An exposed β-strand edge needs backbone hydrogen bonds, while the nonpolar helix face beside it needs side chains that fit its shape. A binder must supply both, amid several charged residues, at this site on an OmpA-like domain-containing protein from unclassified Deltaproteobacteria. All structures here are modelled, so every effect on binding is a prediction rather than a measurement.

Target sequence: MPLLDKIAISISRYANTLRIEGHTDNVAINSPAFPSNWELSTARANSIVHYLIEKHGFKGAKLSVTGYAEYRPIADNASEAGRKLNRRVDIVMLSRKGAQGEALKFDGE

Starting nanobody sequence: EVQLVESGGGLVQAGGSLRLSCVASGITVEDALMAWYRQPPGNERDWVATIVGDILVYADSVKGRFTVSRDNAKNTLYLQMNSLEPEDTATYYCWDYKNDIWGQGTLVTVSS

Backbone model:
């Protein structure tokens, strides 16, 4: 946690919106707390959000959470080394332009 | 003594890919807070991405195109760069937070 504190302090100096993206490896889970990797990945991201708000005073309005389950791997799930890399949280520092560009547009909107 | 040695830079056409390596000695990459930075010609050094543990932080400009990873057995940090654009032309550096040590840099040139 001490190194996460240093990242949080560095990030807090910017006005950017943050997207917190949770990921798992491809090993299936089904427990009362986590019926699937969708719940697990979202919970992993949620724990980072709570830490940022509670310990570092981040504003909730500047944070968003996404869980991707196992469907955005960065390494091969066939090996334990690859699965370890996939069990991660990605934090994306969104620009004001990027945050606005996420909205869907329809005819006449 | 802590040393970081970047490699893997070169000339690539727009839309192409490169993987940069940063071989570390004197520190354990698995336990370190490390980052990639880049310095475009004639400009200041810009932050690209940071890794610590299983947390990765990316600048918006590279999200979805660049991926940081590491190989602990080789004590090496990687930057996988896909969908390269001419604006990605820069000298890329890896950096270790604890010792405030930079590598020598590796040049990436993206031609249109």
């Amino acid at each position: 946690m001490p190194l996460l504190d240093k990242i949080a302090i560095s990030i807090s100096r910017y006005a950017n919106t943050l997207r917190i993206e949770g990921h798992t490896d491809n090993v299936a889970i089904n427990s009362p707390a986590f019926p699937s990797n969708w719940e697990l990945s979202t919970a992993r991201a949620n724990s980072i959000v709570h830490y940022l708000i509670e310990k570092h005073g981040f504003k909730g309005a500047k944070l968003s959470v996404t869980g991707y389950a196992e469907y955005r791997p960065i390494a091969d799930n066939a090996s334990e080394a690859g699965r370890k890399l996939n069990r991660r949280v990605d934090i994306v520092m969104l620009s004001r332009k990027g945050a606005q560009g996420e909205a869907l547009k329809f005819d006449g909107e | 003594e802590v040393q970081l040695v970047e490699s893997g830079g070169g000339l690539v056409q727009a839309g192409g890919s490169l993987r940069l390596s940063c071989v570390a000695s004197g520190i354990t990459v698995e336990d370190a807070l490390m980052a990639w930075y880049r310095q475009p010609p004639g400009n200041e050094r810009d932050w690209v991405a940071t890794i610590v543990g299983d947390i990765l932080v990316y600048a918006d400009s590279v999200k979805g195109r660049f991926t940081v990873s590491r190989d602990n057995a080789k004590n090496t940090l990687y930057l996988q760069m896909n969908s390269l654009e001419p604006e990605d032309t820069a000298t890329y550096y890896c950096w270790d937070y604890k010792n405030d040590i930079w590598g020598q840099g590796t040049l990436v040139t993206v031609s249109s």

Numbering runs sequentially along each chain, not by an antibody scheme, and residues belong to the nanobody unless marked as the target's. At the start, D54, L56 and Y58 in CDR2 and framework residue D60 pair their backbones with the target strand from V89 to M93. L33, V52, I55 and Y97 meet the target helix bearing L3, L4, K6 and I7.

What does L33V/Y58M, in CDR1 and CDR2, do to the starting design?

Result: Predicted affinity decreases sharply. L33 originally touches target I7, and Y58 lies against target D90, but the variant cannot be placed reliably on the target. Neither replacement can be blamed alone.

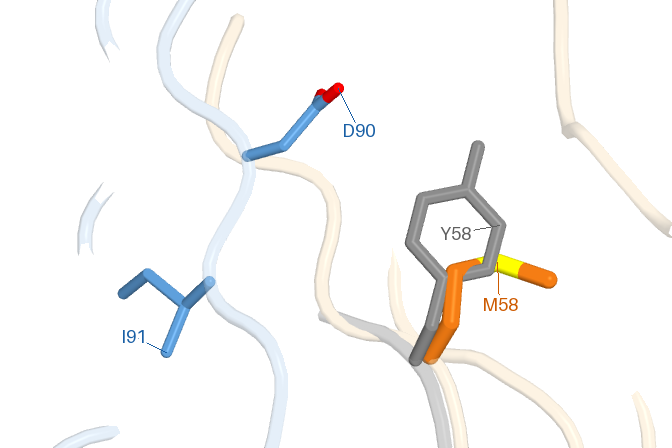
Y58M near target D90 and I91, overlaid on the earlier pose, with the old side chain gray, the new one orange and target residues blue. The close-ups each come from a single predicted structure, whose polar contacts are dashed; the text counts only contacts that most of the models share.

How does Y58R/Y97Q, replacing tyrosines in CDR2 and CDR3, fare?

Result: It is far inferior by the score. It removes the rings that rest on target D90 and K6, and no dependable model shows whether arginine pairs with that aspartate.

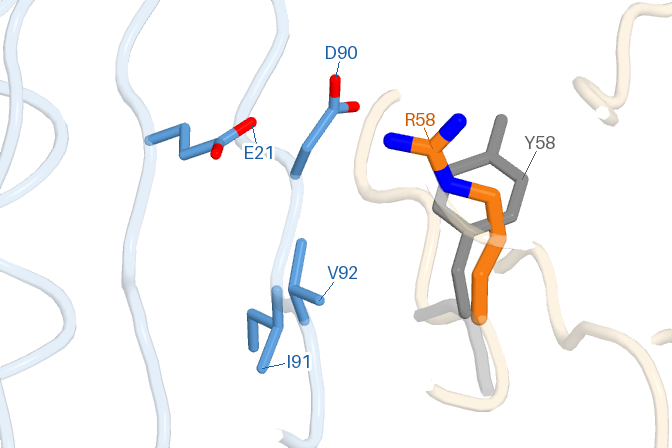
Y58R overlaid on the earlier pose, near target E21, D90, I91 and V92.

What follows from Y58W alone?

Result: Predicted affinity increases greatly, making this the best design so far. Tryptophan keeps the contact with target D90 and the backbone bonds to target I91 and M93. Elsewhere, L33, V57 and K63 gain contacts with target L3, I7 and D90, respectively, suggesting that the broader ring helps seat the whole nanobody.

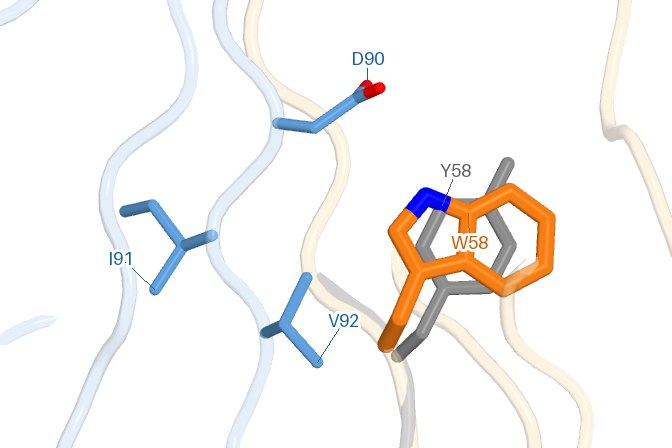
Y58W beside target D90, I91 and V92.

With W58 carried forward, what does I55Y in CDR2 do?

Result: The variant is predicted to bind much worse. I55 fits against target L4 and I91, where helix meets strand, whereas tyrosine yields no trustworthy pose. Its long, polar-tipped ring may not fit this nonpolar junction.

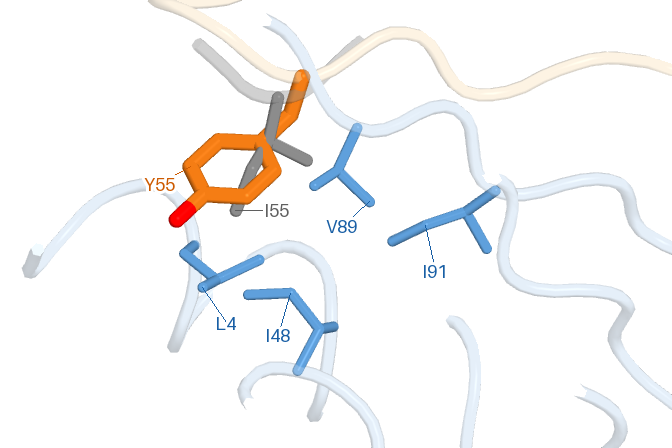
I55Y among target L4, I48, V89 and I91.

How does Y97I in CDR3 compare?

Result: The modelled interface deteriorates severely. Y97 both lies against target K6 and hydrogen-bonds to it, while isoleucine holds no lasting contact. A new contact between T50 and target I7 apparently cannot compensate.

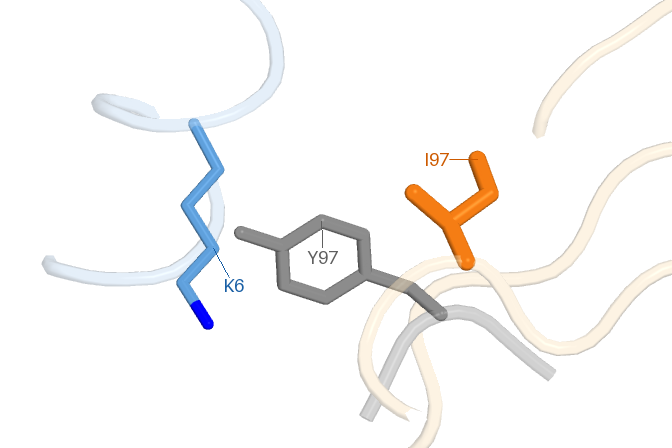
Y97I beside target K6.

What about V29I/Y97S, in CDR1 and CDR3?

Result: Predicted affinity decreases. Position 29 makes no stable target contact with either residue. Serine keeps a hydroxyl but loses both interactions with target K6, probably because it lacks tyrosine's reach.

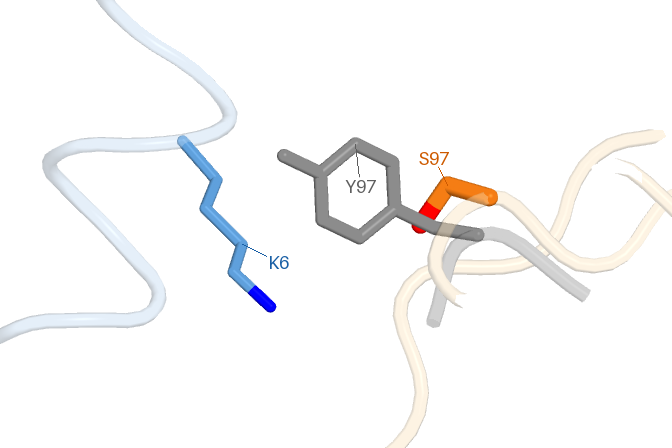
Y97S beside target K6.

How does L33P/L56Y/V57I/Y97T, spanning all three CDRs, fare?

Result: It is inferior by the score. Y56 adds packing against target R88 and D90, but P33 loses target I7, I57 loses target I11, and T97 only grazes target K6. Losses along the helix may outweigh the gain on the strand.

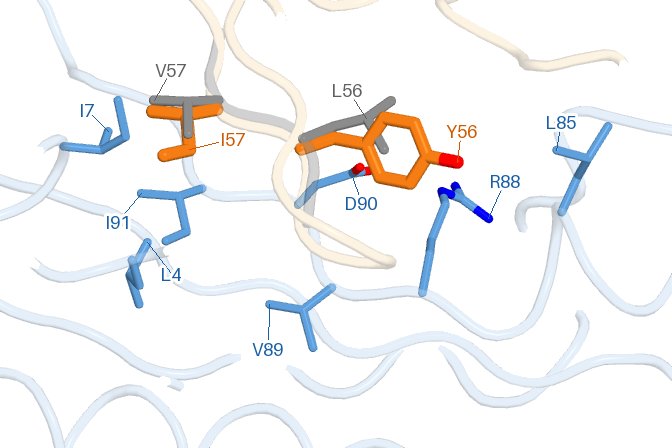
L56Y/V57I near target I7, R88, D90 and I91.

What is the effect of D31W/L33T/V52M/D54G in CDR1 and CDR2?

Result: Predicted affinity decreases steeply. Beforehand, D31 brushes target L3, L33 and V52 cover target L3 and I7, and D54 pairs with the backbone of target V89. The variant's placement is too uncertain to show which change matters.

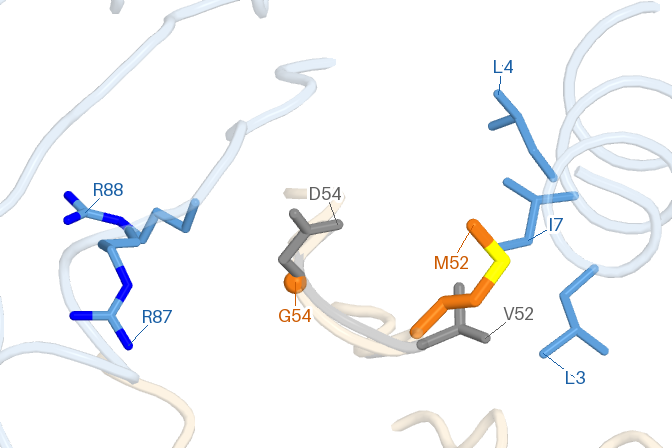
V52M/D54G near target L3, L4, I7, R87 and R88.

What does L33F in CDR1 do by itself?

Result: The modelled interface deteriorates greatly. Phenylalanine keeps target I7 but trades target L3 for K6. V57 also loses target I7, and D60 loses its bond to the backbone of target S95, so the bulkier ring may shift the nanobody.

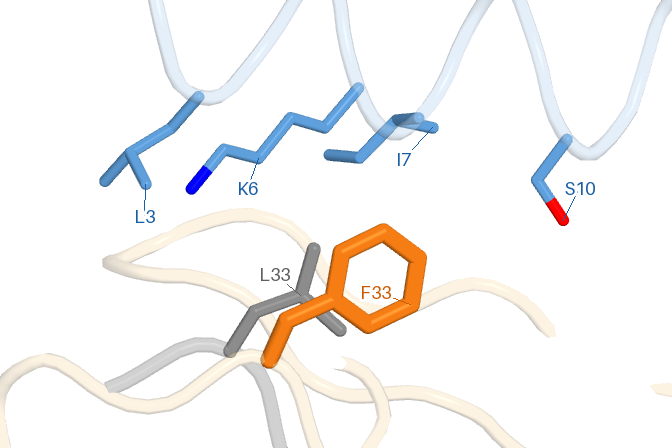
L33F among target L3, K6, I7 and S10.

How does V52I, adding one carbon in CDR2, compare?

Result: It is predicted to bind worse. Both side chains touch target L3 and I7, so the contacts do not explain the difference.

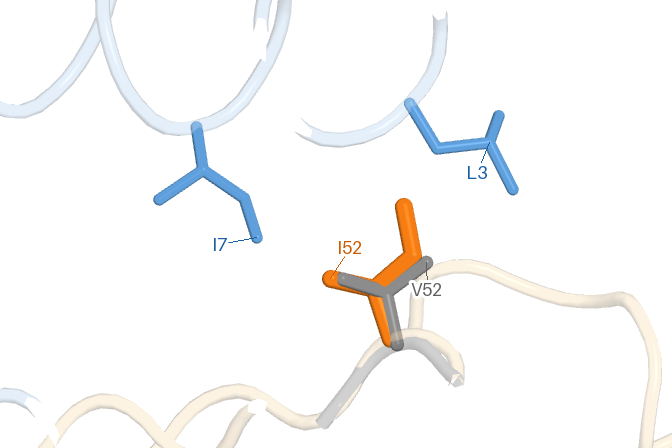
V52I beside target L3 and I7.

What happens with V52L/L56H, both in CDR2?

Result: The modelled interface improves, and this becomes the best design so far. L52 reaches target L4 as well as L3 and I7, perhaps because leucine branches farther from the backbone than valine or isoleucine. H56 keeps the strand pairing, rests against target R88 and hydrogen-bonds to target D90, although V57 loses target I7. Either replacement, or both, could supply the gain.

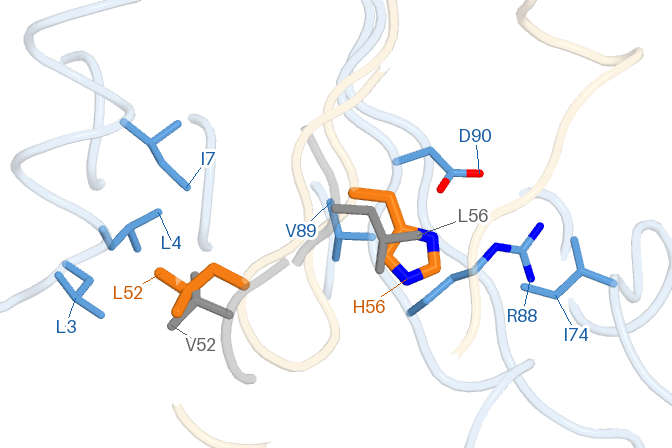
V52L/L56H near target L3, L4, I7, R88 and D90.

Building on L52, H56 and W58, how does L33F/L52K/D54N/H56F fare?

Result: It is far inferior by the score. K52 brings a charge to the nonpolar patch and loses target L4 and I7, while F33 and Y97 lose target L3. F56 touches target I74, R88 and D90, but its ring cannot form histidine's hydrogen bond. N54 keeps the contacts of aspartate.

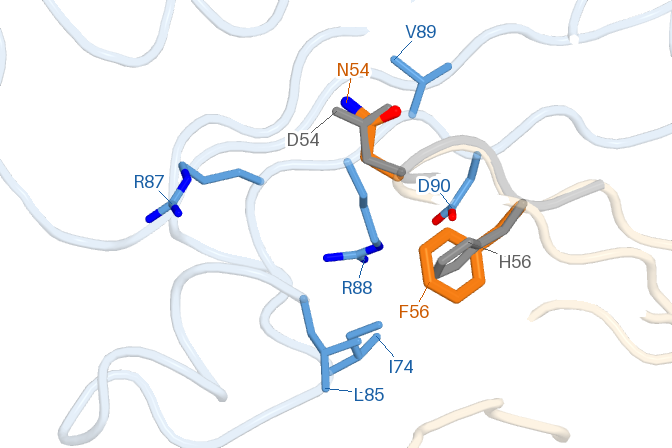
D54N/H56F near target I74, R88, V89 and D90.

What does W95F in CDR3 change?

Result: Predicted affinity decreases markedly. Neither residue touches the target consistently, yet Y97 loses the contact with target L3 that it has in the best design so far. Tryptophan may support the loop's shape.

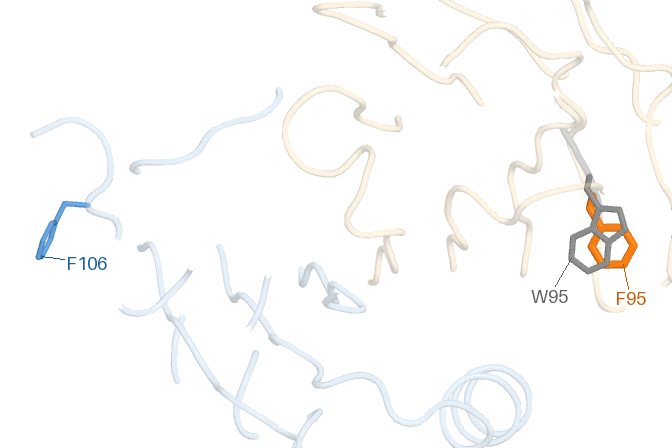
W95F with target F106.

How does V57Y/Y97W, enlarging side chains in CDR2 and CDR3, compare?

Result: It is predicted to bind far worse. V57 sits against target I91 and M93, and Y97 against target L3 and K6. The larger rings may crowd these surfaces, but no reliable pose emerges to confirm it.

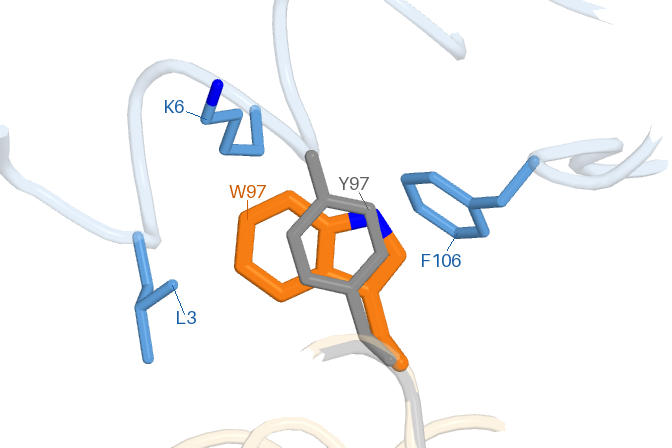
Y97W overlaid on the earlier pose, near target L3, K6 and F106.

What follows from L33F/T50P/D54G/Y97F, across the three CDRs?

Result: The variant is greatly inferior by the score and has no convincing placement. L33 and Y97 previously meet the target helix and D54 the strand, while T50 has no regular contact. L33F is already unfavorable alone, and proline and glycine may also disturb the CDR2 backbone.

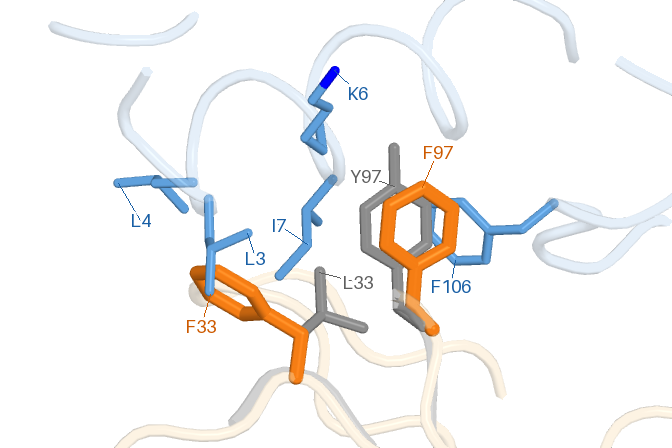
L33F/Y97F overlaid on the earlier pose, near target L3, L4, K6 and I7.

What is the effect of T50I/V57M in CDR2?

Result: The modelled interface deteriorates sharply. I50 gains only a glancing contact with target I7, and M57 keeps target I91 but exchanges target M93 for I7. H56 also loses its hydrogen bond to target D90, suggesting a poorer fit along the strand.

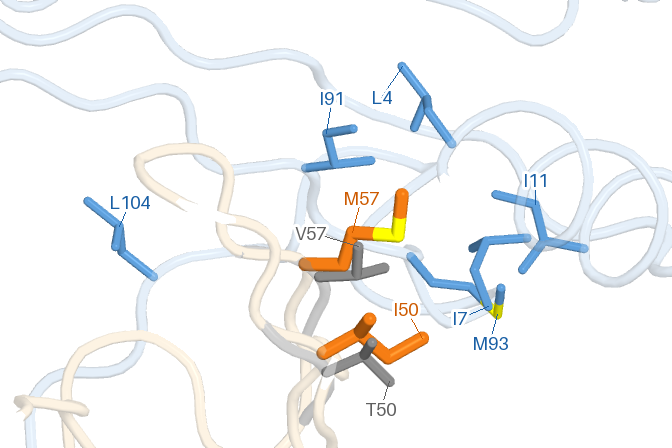
T50I/V57M near target I7, I11, I91 and M93.

How does A32S in CDR1 fare?

Result: Predicted affinity is essentially unchanged, and the replacement is not kept. Neither residue engages the target steadily. Framework R70 comes near the like charge of target K84, with no evident net cost.

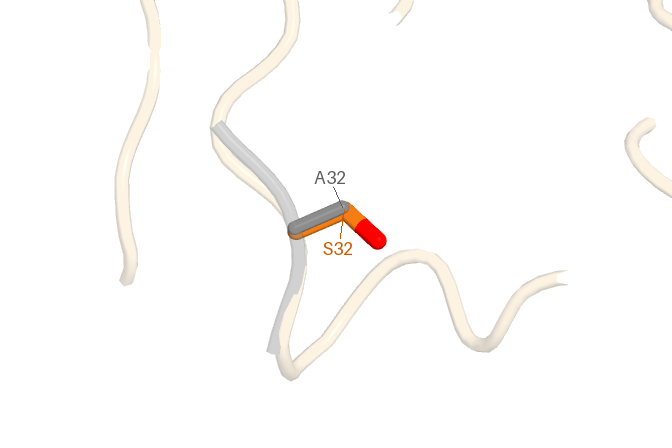
A32S, with no target residue close enough to draw.

What happens with W95V in CDR3?

Result: The variant is predicted to bind much worse. Position 95 still makes no persistent contact, but Y97 loses its packing against both target L3 and K6. As with phenylalanine, a smaller residue seems to leave Y97 poorly positioned.

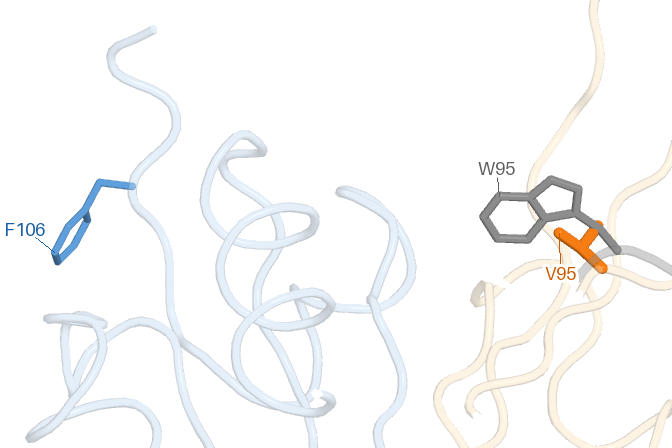
W95V with target F106.

What does D31K/M34L/D54N/K98Q, spread over the three CDRs, do?

Result: It is superior by the score and is kept. N54 retains its strand contacts and adds hydrogen bonds to the backbone of target K84 and R87, plausibly because its amide can donate where aspartate cannot. Q98 gains target L3, K31 skims that residue as D31 does, and position 34 still has no steady contact. T50 picks up target I7, while I55 loses target I91 and Y97 loses target L3. No single replacement can be credited, and N54 lacks these extra bonds in the earlier variant containing it.

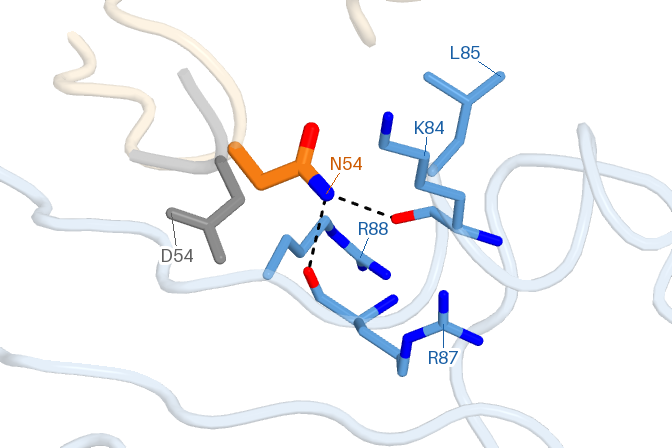
D54N beside target K84, L85, R87 and R88.

This variant is the best overall. It carries D31K/M34L/V52L/D54N/L56H/Y58W/K98Q, has a confidently modelled interface, and is predicted to bind far better than the starting design.

Final sequence: EVQLVESGGGLVQAGGSLRLSCVASGITVEKALLAWYRQPPGNERDWVATILGNIHVWADSVKGRFTVSRDNAKNTLYLQMNSLEPEDTATYYCWDYQNDIWGQGTLVTVSS

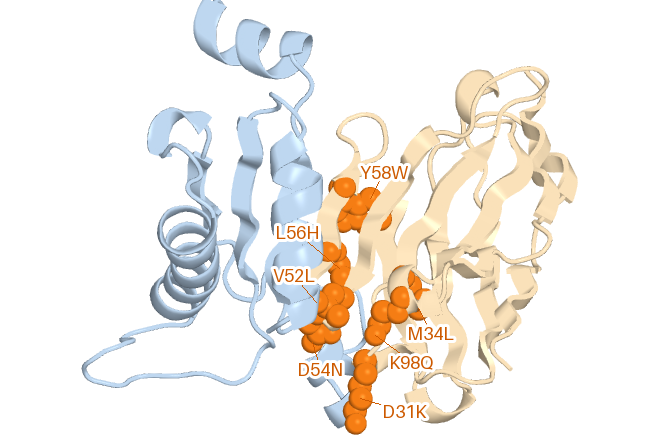
The final complex, with the target pale blue, the nanobody pale orange and side chains that differ from the start as orange spheres.

Against this target, the predictions favor backbone pairing through positions 54, 56, 58 and 60, with side chains suited to the strand's polar surroundings. Tryptophan at 58 has the clearest support. Histidine at 56 and asparagine at 54 add hydrogen bonds, though each is favored only in combination. Around them, E30 forms a salt bridge with target K84, and K63 with target E21 and D90.

Toward the helix and its junction with the strand, the predictions favor aliphatic residues of particular shapes: leucine at 33 and 52, isoleucine at 55 and valine at 57. They also favor tyrosine at 97 against target K6, and tryptophan at 95 as its likely support. They argue against aromatic rings at 33 or 55 and against shrinking W95 or replacing Y97. On the weaker evidence of combined replacements, a charge at 52 and extra bulk at 57 are also best avoided.